# Designing a nanobody against the helices and strand edge of SecB

The target is preprotein translocase subunit SecB from Planococcaceae, and the site poses a mixed chemical problem. Its helices display nonpolar side chains among charged ones, while a neighboring strand offers backbone groups for hydrogen bonding. A binder has to cover the nonpolar surface without crowding it or burying polar groups that lack a partner.

Target sequence: MKDPVIKFKGYSIQQMIYQKVDSKEGSPSSKLNLSCGISEDMKFGKIIITVEFINSEVQILLTVEGLFDVKGVESKESIEEFLTVNGTAIVYPYVRSIMSMVSSLDSNNAIILPTINTTNFID

Starting nanobody (VHH): QVQLQESGGGLEQPGGSLRLSCATSGVTLPIIALGWYRQAPGKQRELVATFVGDDLIYYADFVEGRFTISRDNAKNTVYLQMNGLRPEDTAVYYCHAGLRDPETGEAYNYWGQGTQVTVSS

The predicted pose of the binder on its target:
Amino acid sequence: MKDPVIKFKGYSIQQMIYQKVDSKEGSPSSKLNLSCGISEDMKFGKIIITVEFINSEVQILLTVEGLFDVKGVESKESIEEFLTVNGTAIVYPYVRSIMSMVSSLDSNNAIILPTINTTNFID
Amino acid sequence: QVQLQESGGGLEQPGGSLRLSCATSGVTLPIIALGWYRQAPGKQRELVATFVGDDLIYYADFVEGRFTISRDNAKNTVYLQMNGLRPEDTAVYYCHAGLRDPETGEAYNYWGQGTQVTVSS
């Protein structure tokens, strides 16, 4: 049996802003930002995901924090890397669901986040 | 038992290409990350490219558009197409899988044995 490296404890919405905009230049755009943190004793970790979505009708900013217990005995660098990769994989579906739900409550114009590629999760 | 088996490494000239394959077997938990790391002699292991869940792909900055990750779920296999190879790409390339137990919330790392990629200088 393999030992676990992290354990997901849950997520919370840190910020959610939904604003109507009046823009005639309606190409949708989105931005994704990730950050992570590990406590000094290396027992706890977090992932913060911020999504900004803008189209001709709305601007949405959503920040979600995922919390984790750190279970492994690996180096700090390895844990940060694993937390960023696996932690994002665990939390991002909730971010996507929240965005879908919020947009569908306002109108028939549901907003669905696209699949996105980023070159840097970790700085 | 989870197994990751890499293949496709070898010796290439600068500017050449290699295609790495990693077959996964024995997986009983959802895979949440599947990709490639590398380790050159005397250096720390570093992430090269990985699927992050179903929706995201990450590439390290040093990839600079030269490598492409892909997967074939029917074959339980992930690939790394490596083009424009440089001497600094010389390393052992490891397949990595992150698995999650949705009932406990625990996540696990699994590693292959590695495949050597050597780019002549």

Residues are numbered sequentially along each chain, not by an antibody scheme. All structures, and every verdict on whether a change strengthens, weakens or preserves binding, come from computation rather than experiment. Each design is built on the best design so far and compared with it.

## CDR3 at the strand edge

The first design is G105E/A107W. In the starting binder, G105 forms a backbone hydrogen bond with target F8, while A107 pairs with the backbone of target V5 and I6 and rests against I6. Predicted affinity falls steeply. The complex cannot be modelled reliably, so the new contacts are unknown. Tryptophan may be too large to fit beside the strand, but its effect is not separated from the glutamate's.

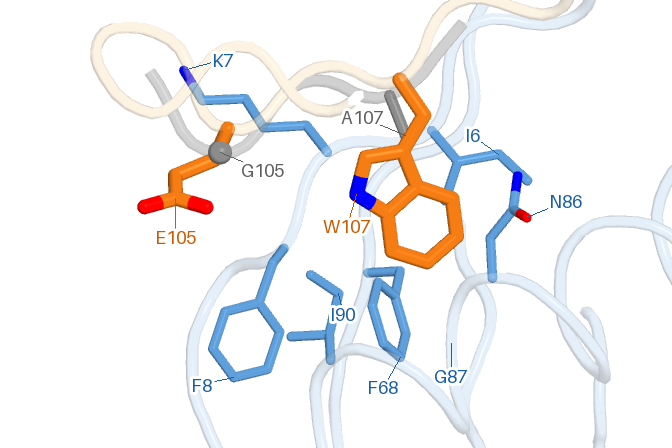
Binder changes A107W/G105E near target I6, K7, F8 and I90, with old side chains in gray, new ones in orange and target residues in blue. These views use one predicted model apiece and draw its polar contacts as dashes; some don't hold up in repeat predictions, and the text doesn't count them.

## The helical face

I32A/D55E/L56V alters CDR1 and CDR2. Binder I32 lies on target N86, A89 and I90; D55 touches target Y92 and forms a salt bridge with R96; and L56 meets target L32, Y92 and I116. The combination is predicted to impair binding severely, and no dependable binding geometry emerges. Shortening two nonpolar side chains plausibly gives up buried surface, although the longer acid could also contribute.

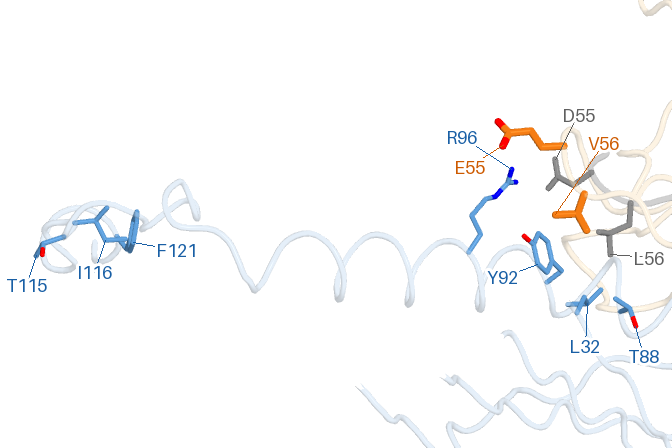
Binder changes L56V/D55E beside target L32, Y92, R96 and I116.

I32F/H96Y replaces the same isoleucine along with CDR3 residue H96, which only grazes target F82 and N86. The calculation strongly disfavors the pair and cannot place the binder with confidence. Both replacements are larger, so crowding against the helix is a possible cause.

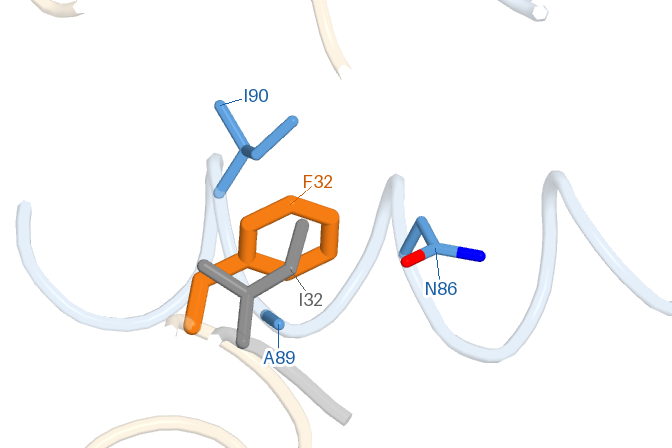
Binder change I32F with target N86, A89 and I90.

## Backbone pairing and packing in CDR2 and CDR3

G105P puts proline in place of the glycine that pairs with target F8. It is predicted to be deleterious. Proline touches F8 but loses the backbone hydrogen bond, as expected for a residue with no amide hydrogen. The bonds from binder A107 to target V5 and from binder L47 to target E81 also disappear, and new contacts with target D3, P4 and V5 apparently do not compensate.

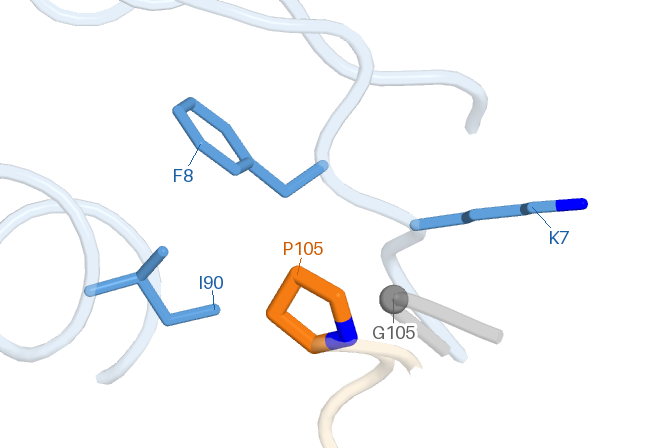
Binder change G105P with target K7, F8 and I90.

In I57Q/G98L, the original CDR2 isoleucine shares a backbone hydrogen bond with target T118, and the CDR3 glycine lightly brushes target N86. Predicted binding drops sharply, with no trustworthy model of the complex. Leucine may not fit where glycine sits by the helix, though either change could be responsible.

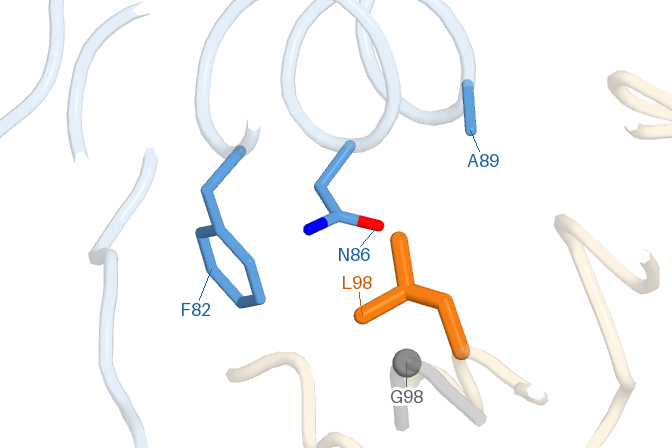
Binder change G98L with target F82, N86 and A89.

V52L enlarges a CDR2 residue that contacts target V85, T88, A89 and F121. It is predicted to be neutral, and the starting design remains the best so far. Leucine keeps the helix contacts but loses F121, and binder T50 comes off target V85. The extra carbon seems to be accommodated without improving the fit.

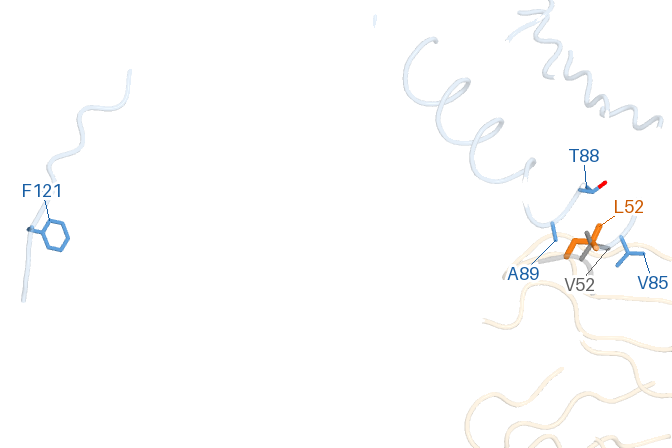
Binder change V52L among target V85, T88, A89 and F121.

G105N again replaces the glycine bonded to the backbone of target F8. This change is predicted to improve binding and is carried forward. Asparagine keeps the hydrogen bond and also rests against F8. Proline makes a similar contact without the bond, so the benefit probably depends on adding contact while leaving the pairing intact.

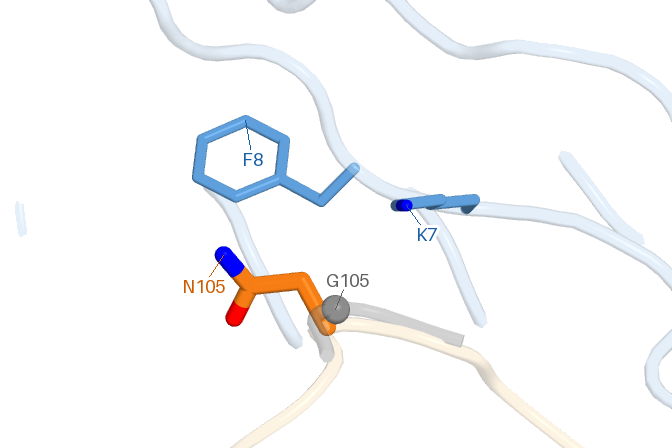
Binder change G105N beside target K7 and F8.

D55Y/L56I/A107S spans both loops. At this stage binder D55 forms a salt bridge with target R96, L56 touches target L32 and Y92, and A107 pairs with target V5 and I6. Predicted affinity is essentially unchanged, and the changes are not kept. Tyrosine lies against Y92 and R96 in place of the salt bridge, isoleucine retains only Y92, and serine preserves alanine's contacts. Small gains and losses may cancel.

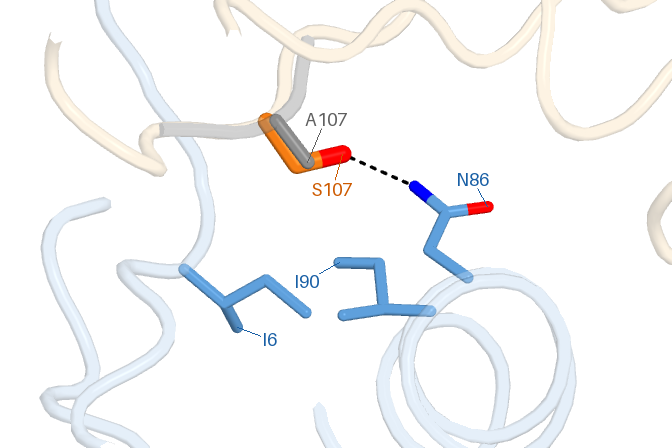
Binder change A107S with target I6, N86 and I90.

A107R changes only the alanine that pairs with target V5 and I6. It is predicted to diminish binding greatly, and the binder no longer has a credible placement. Given the designs containing tryptophan and serine here, the likely explanation is that this position has room only for a small side chain.

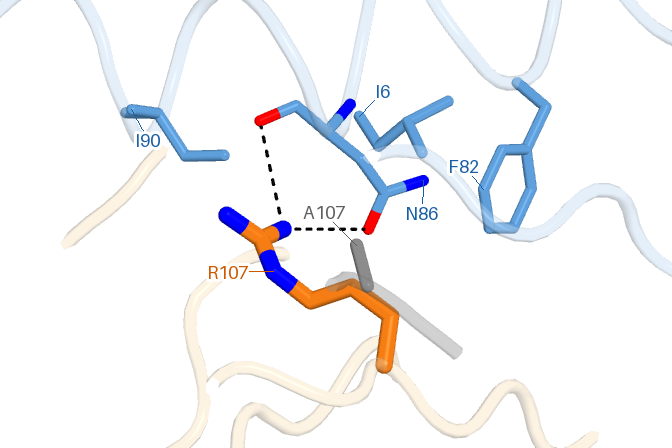
Binder change A107R with target I6, F82, N86 and I90.

## CDR2 on the helices, CDR3 near the target's N-terminus

G53N/G98A/T104D alters binder residues in marginal contact with target A89, N86 and K7, respectively. Predicted affinity falls. N53 gains contact with A89 and a hydrogen bond to its backbone, and binder E106 forms a salt bridge with target K71, while A98 and D104 stay peripheral. However, binder A107 loses its bond to target V5 and its packing against I6, and binder Y108 leaves target D3. These losses may outweigh the new polar contacts.

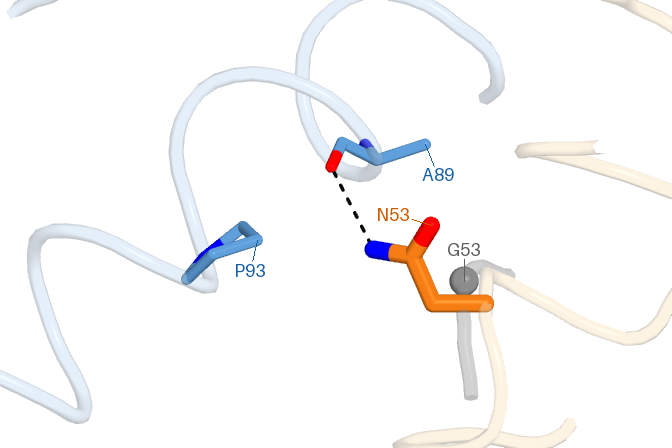
Binder change G53N with target A89 and P93.

L56P removes the leucine that sits against target L32 and Y92. The calculation disfavors it. Proline makes no lasting contact with the target, and farther away binder N109 and W111 lose target V5 and F82, respectively, although binder A107 picks up F82. Lost nonpolar contact and a constrained loop backbone are both plausible causes.

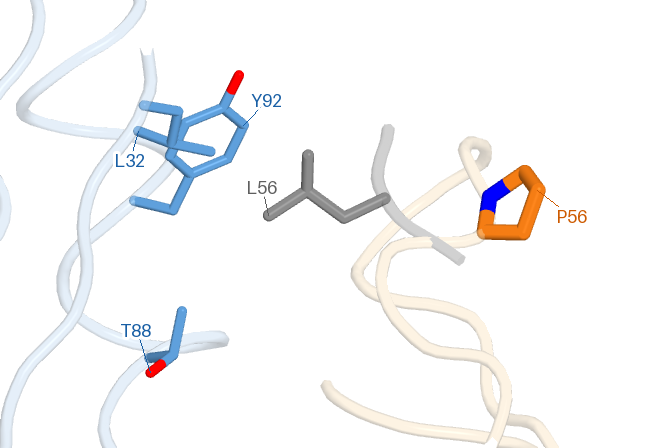
Binder change L56P with target L32, T88 and Y92.

V52S/D55K/N109G starts from a model in which V52 touches target T88 and A89, and D55 pairs with target R96. N109, in CDR3, contacts target V5 and F82 and hydrogen bonds to N86. The set is predicted to boost binding and becomes the best design so far.

The binder shifts on the target. Its S52 hydrogen bonds to the backbone of target V85 and A89, K55 lies against target R96 despite their like charges, and G109 only skims target D3 and F82. Binder R45 and Y94 reach target M1, and binder H96 bonds to target D3, while CDR3 gives up some contact with target P4, V5 and F8. Serine's hydrogen bonds or the room left by glycine may favor this arrangement, but no single change can be credited.

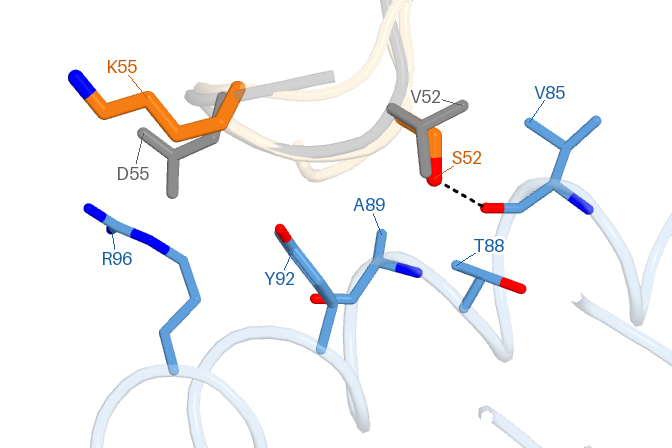
Binder changes V52S/D55K with target V85, A89, Y92 and R96.

K55Y/Y58F replaces the lysine next to target R96 and a CDR2 tyrosine that now touches target L34. Predicted affinity rises, and both changes are carried forward. Y55 rests on target Y92 and R96, and F58 reaches target T84, V85 and T88 as well as L34, though binder R45 leaves target M1. Relief of charge repulsion may help, as may easier burial of a ring without a hydroxyl.

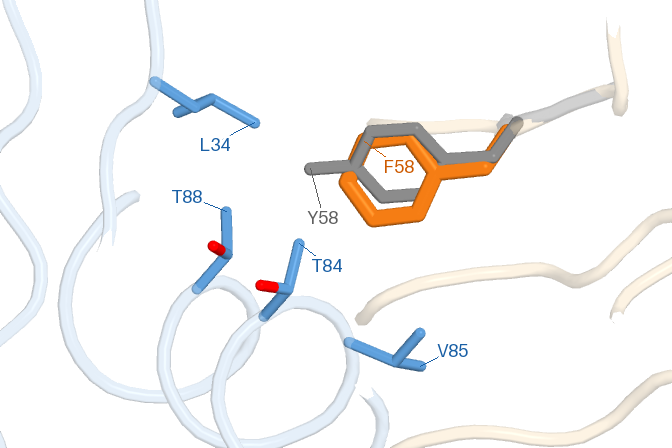
Binder change Y58F among target L34, T84, V85 and T88.

S52V/Y55D restores two starting residues, removing the serine bonded to target V85 and A89 and the tyrosine on target Y92 and R96. The result is predicted to be neutral and is not adopted. Valine contacts target V85, T88 and A89, aspartate regains the salt bridge, and binder F58 loses target T84 and T88. This design differs from the G105N design only by Y58F/N109G, which suggests that those changes together account for much of the predicted gain since then.

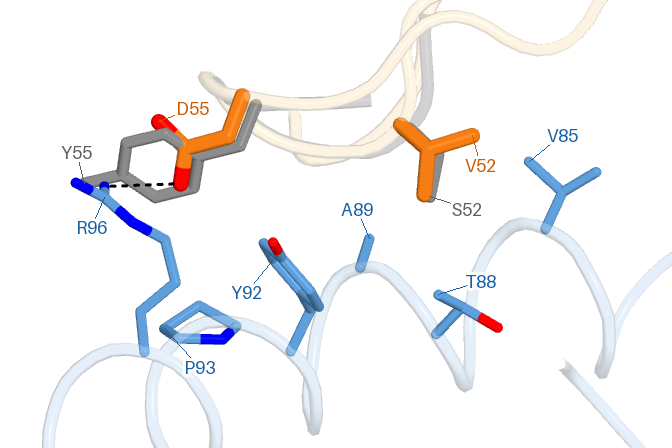
Binder changes S52V/Y55D with target V85, T88, A89, Y92 and R96.

T50V swaps a hydroxyl for a methyl on a CDR2 residue touching target V85. Predicted binding stays about the same, so threonine is retained. Valine makes the same contact, suggesting that shape matters more here than the hydroxyl.

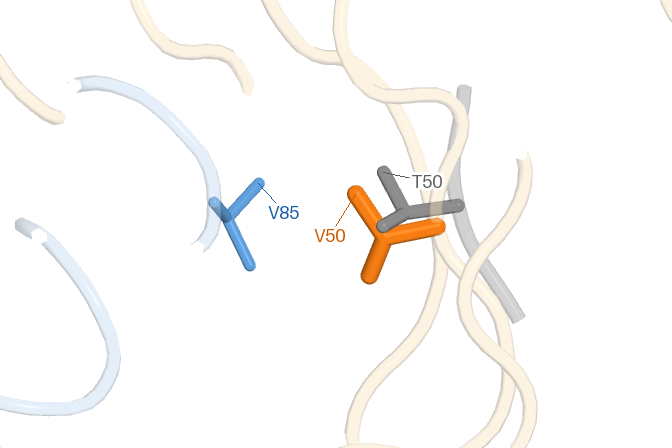
Binder change T50V beside target V85.

## The whole interface

The best design overall carries V52S/D55Y/Y58F/G105N/N109G. It is predicted to bind far better than the starting nanobody, and its interface is modelled with confidence.

Final sequence: QVQLQESGGGLEQPGGSLRLSCATSGVTLPIIALGWYRQAPGKQRELVATFSGDYLIFYADFVEGRFTISRDNAKNTVYLQMNGLRPEDTAVYYCHAGLRDPETNEAYGYWGQGTQVTVSS

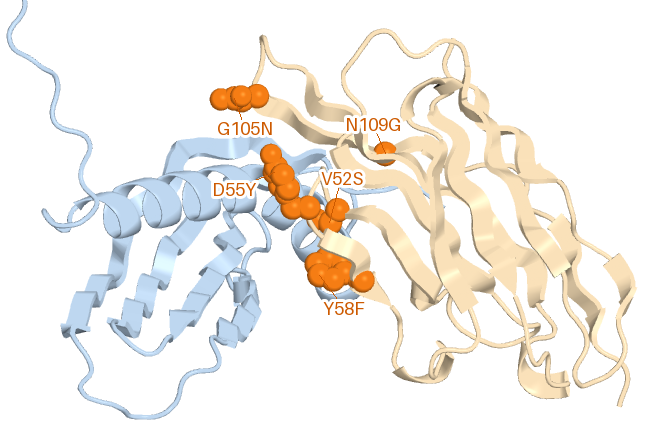
The final complex, with the target in pale blue, the binder in pale orange and side chains that differ from the start as orange spheres.

At the strand edge, the predictions favor a CDR3 that pairs with the backbone of target I6 and F8. Binder position 105 does best with asparagine among the residues tried, and 107 suits a small residue such as alanine or serine. Glycine at 109 is favored in combination with other changes.

On the helical face, they favor nonpolar coverage: binder I32 against target A89 and I90, binder L56 against target L32 and Y92, and binder F58 between target L34 and the helix around V85. Other binder positions allow more choice. Threonine or valine serves at 50, and at 52 and 55 serine with tyrosine fares about as well as valine with aspartate.

The calculations argue against proline at binder positions 56 and 105 and against bulky residues at 107. Resizing binder I32 or enlarging G98 also looks risky, although those changes were only tried alongside others.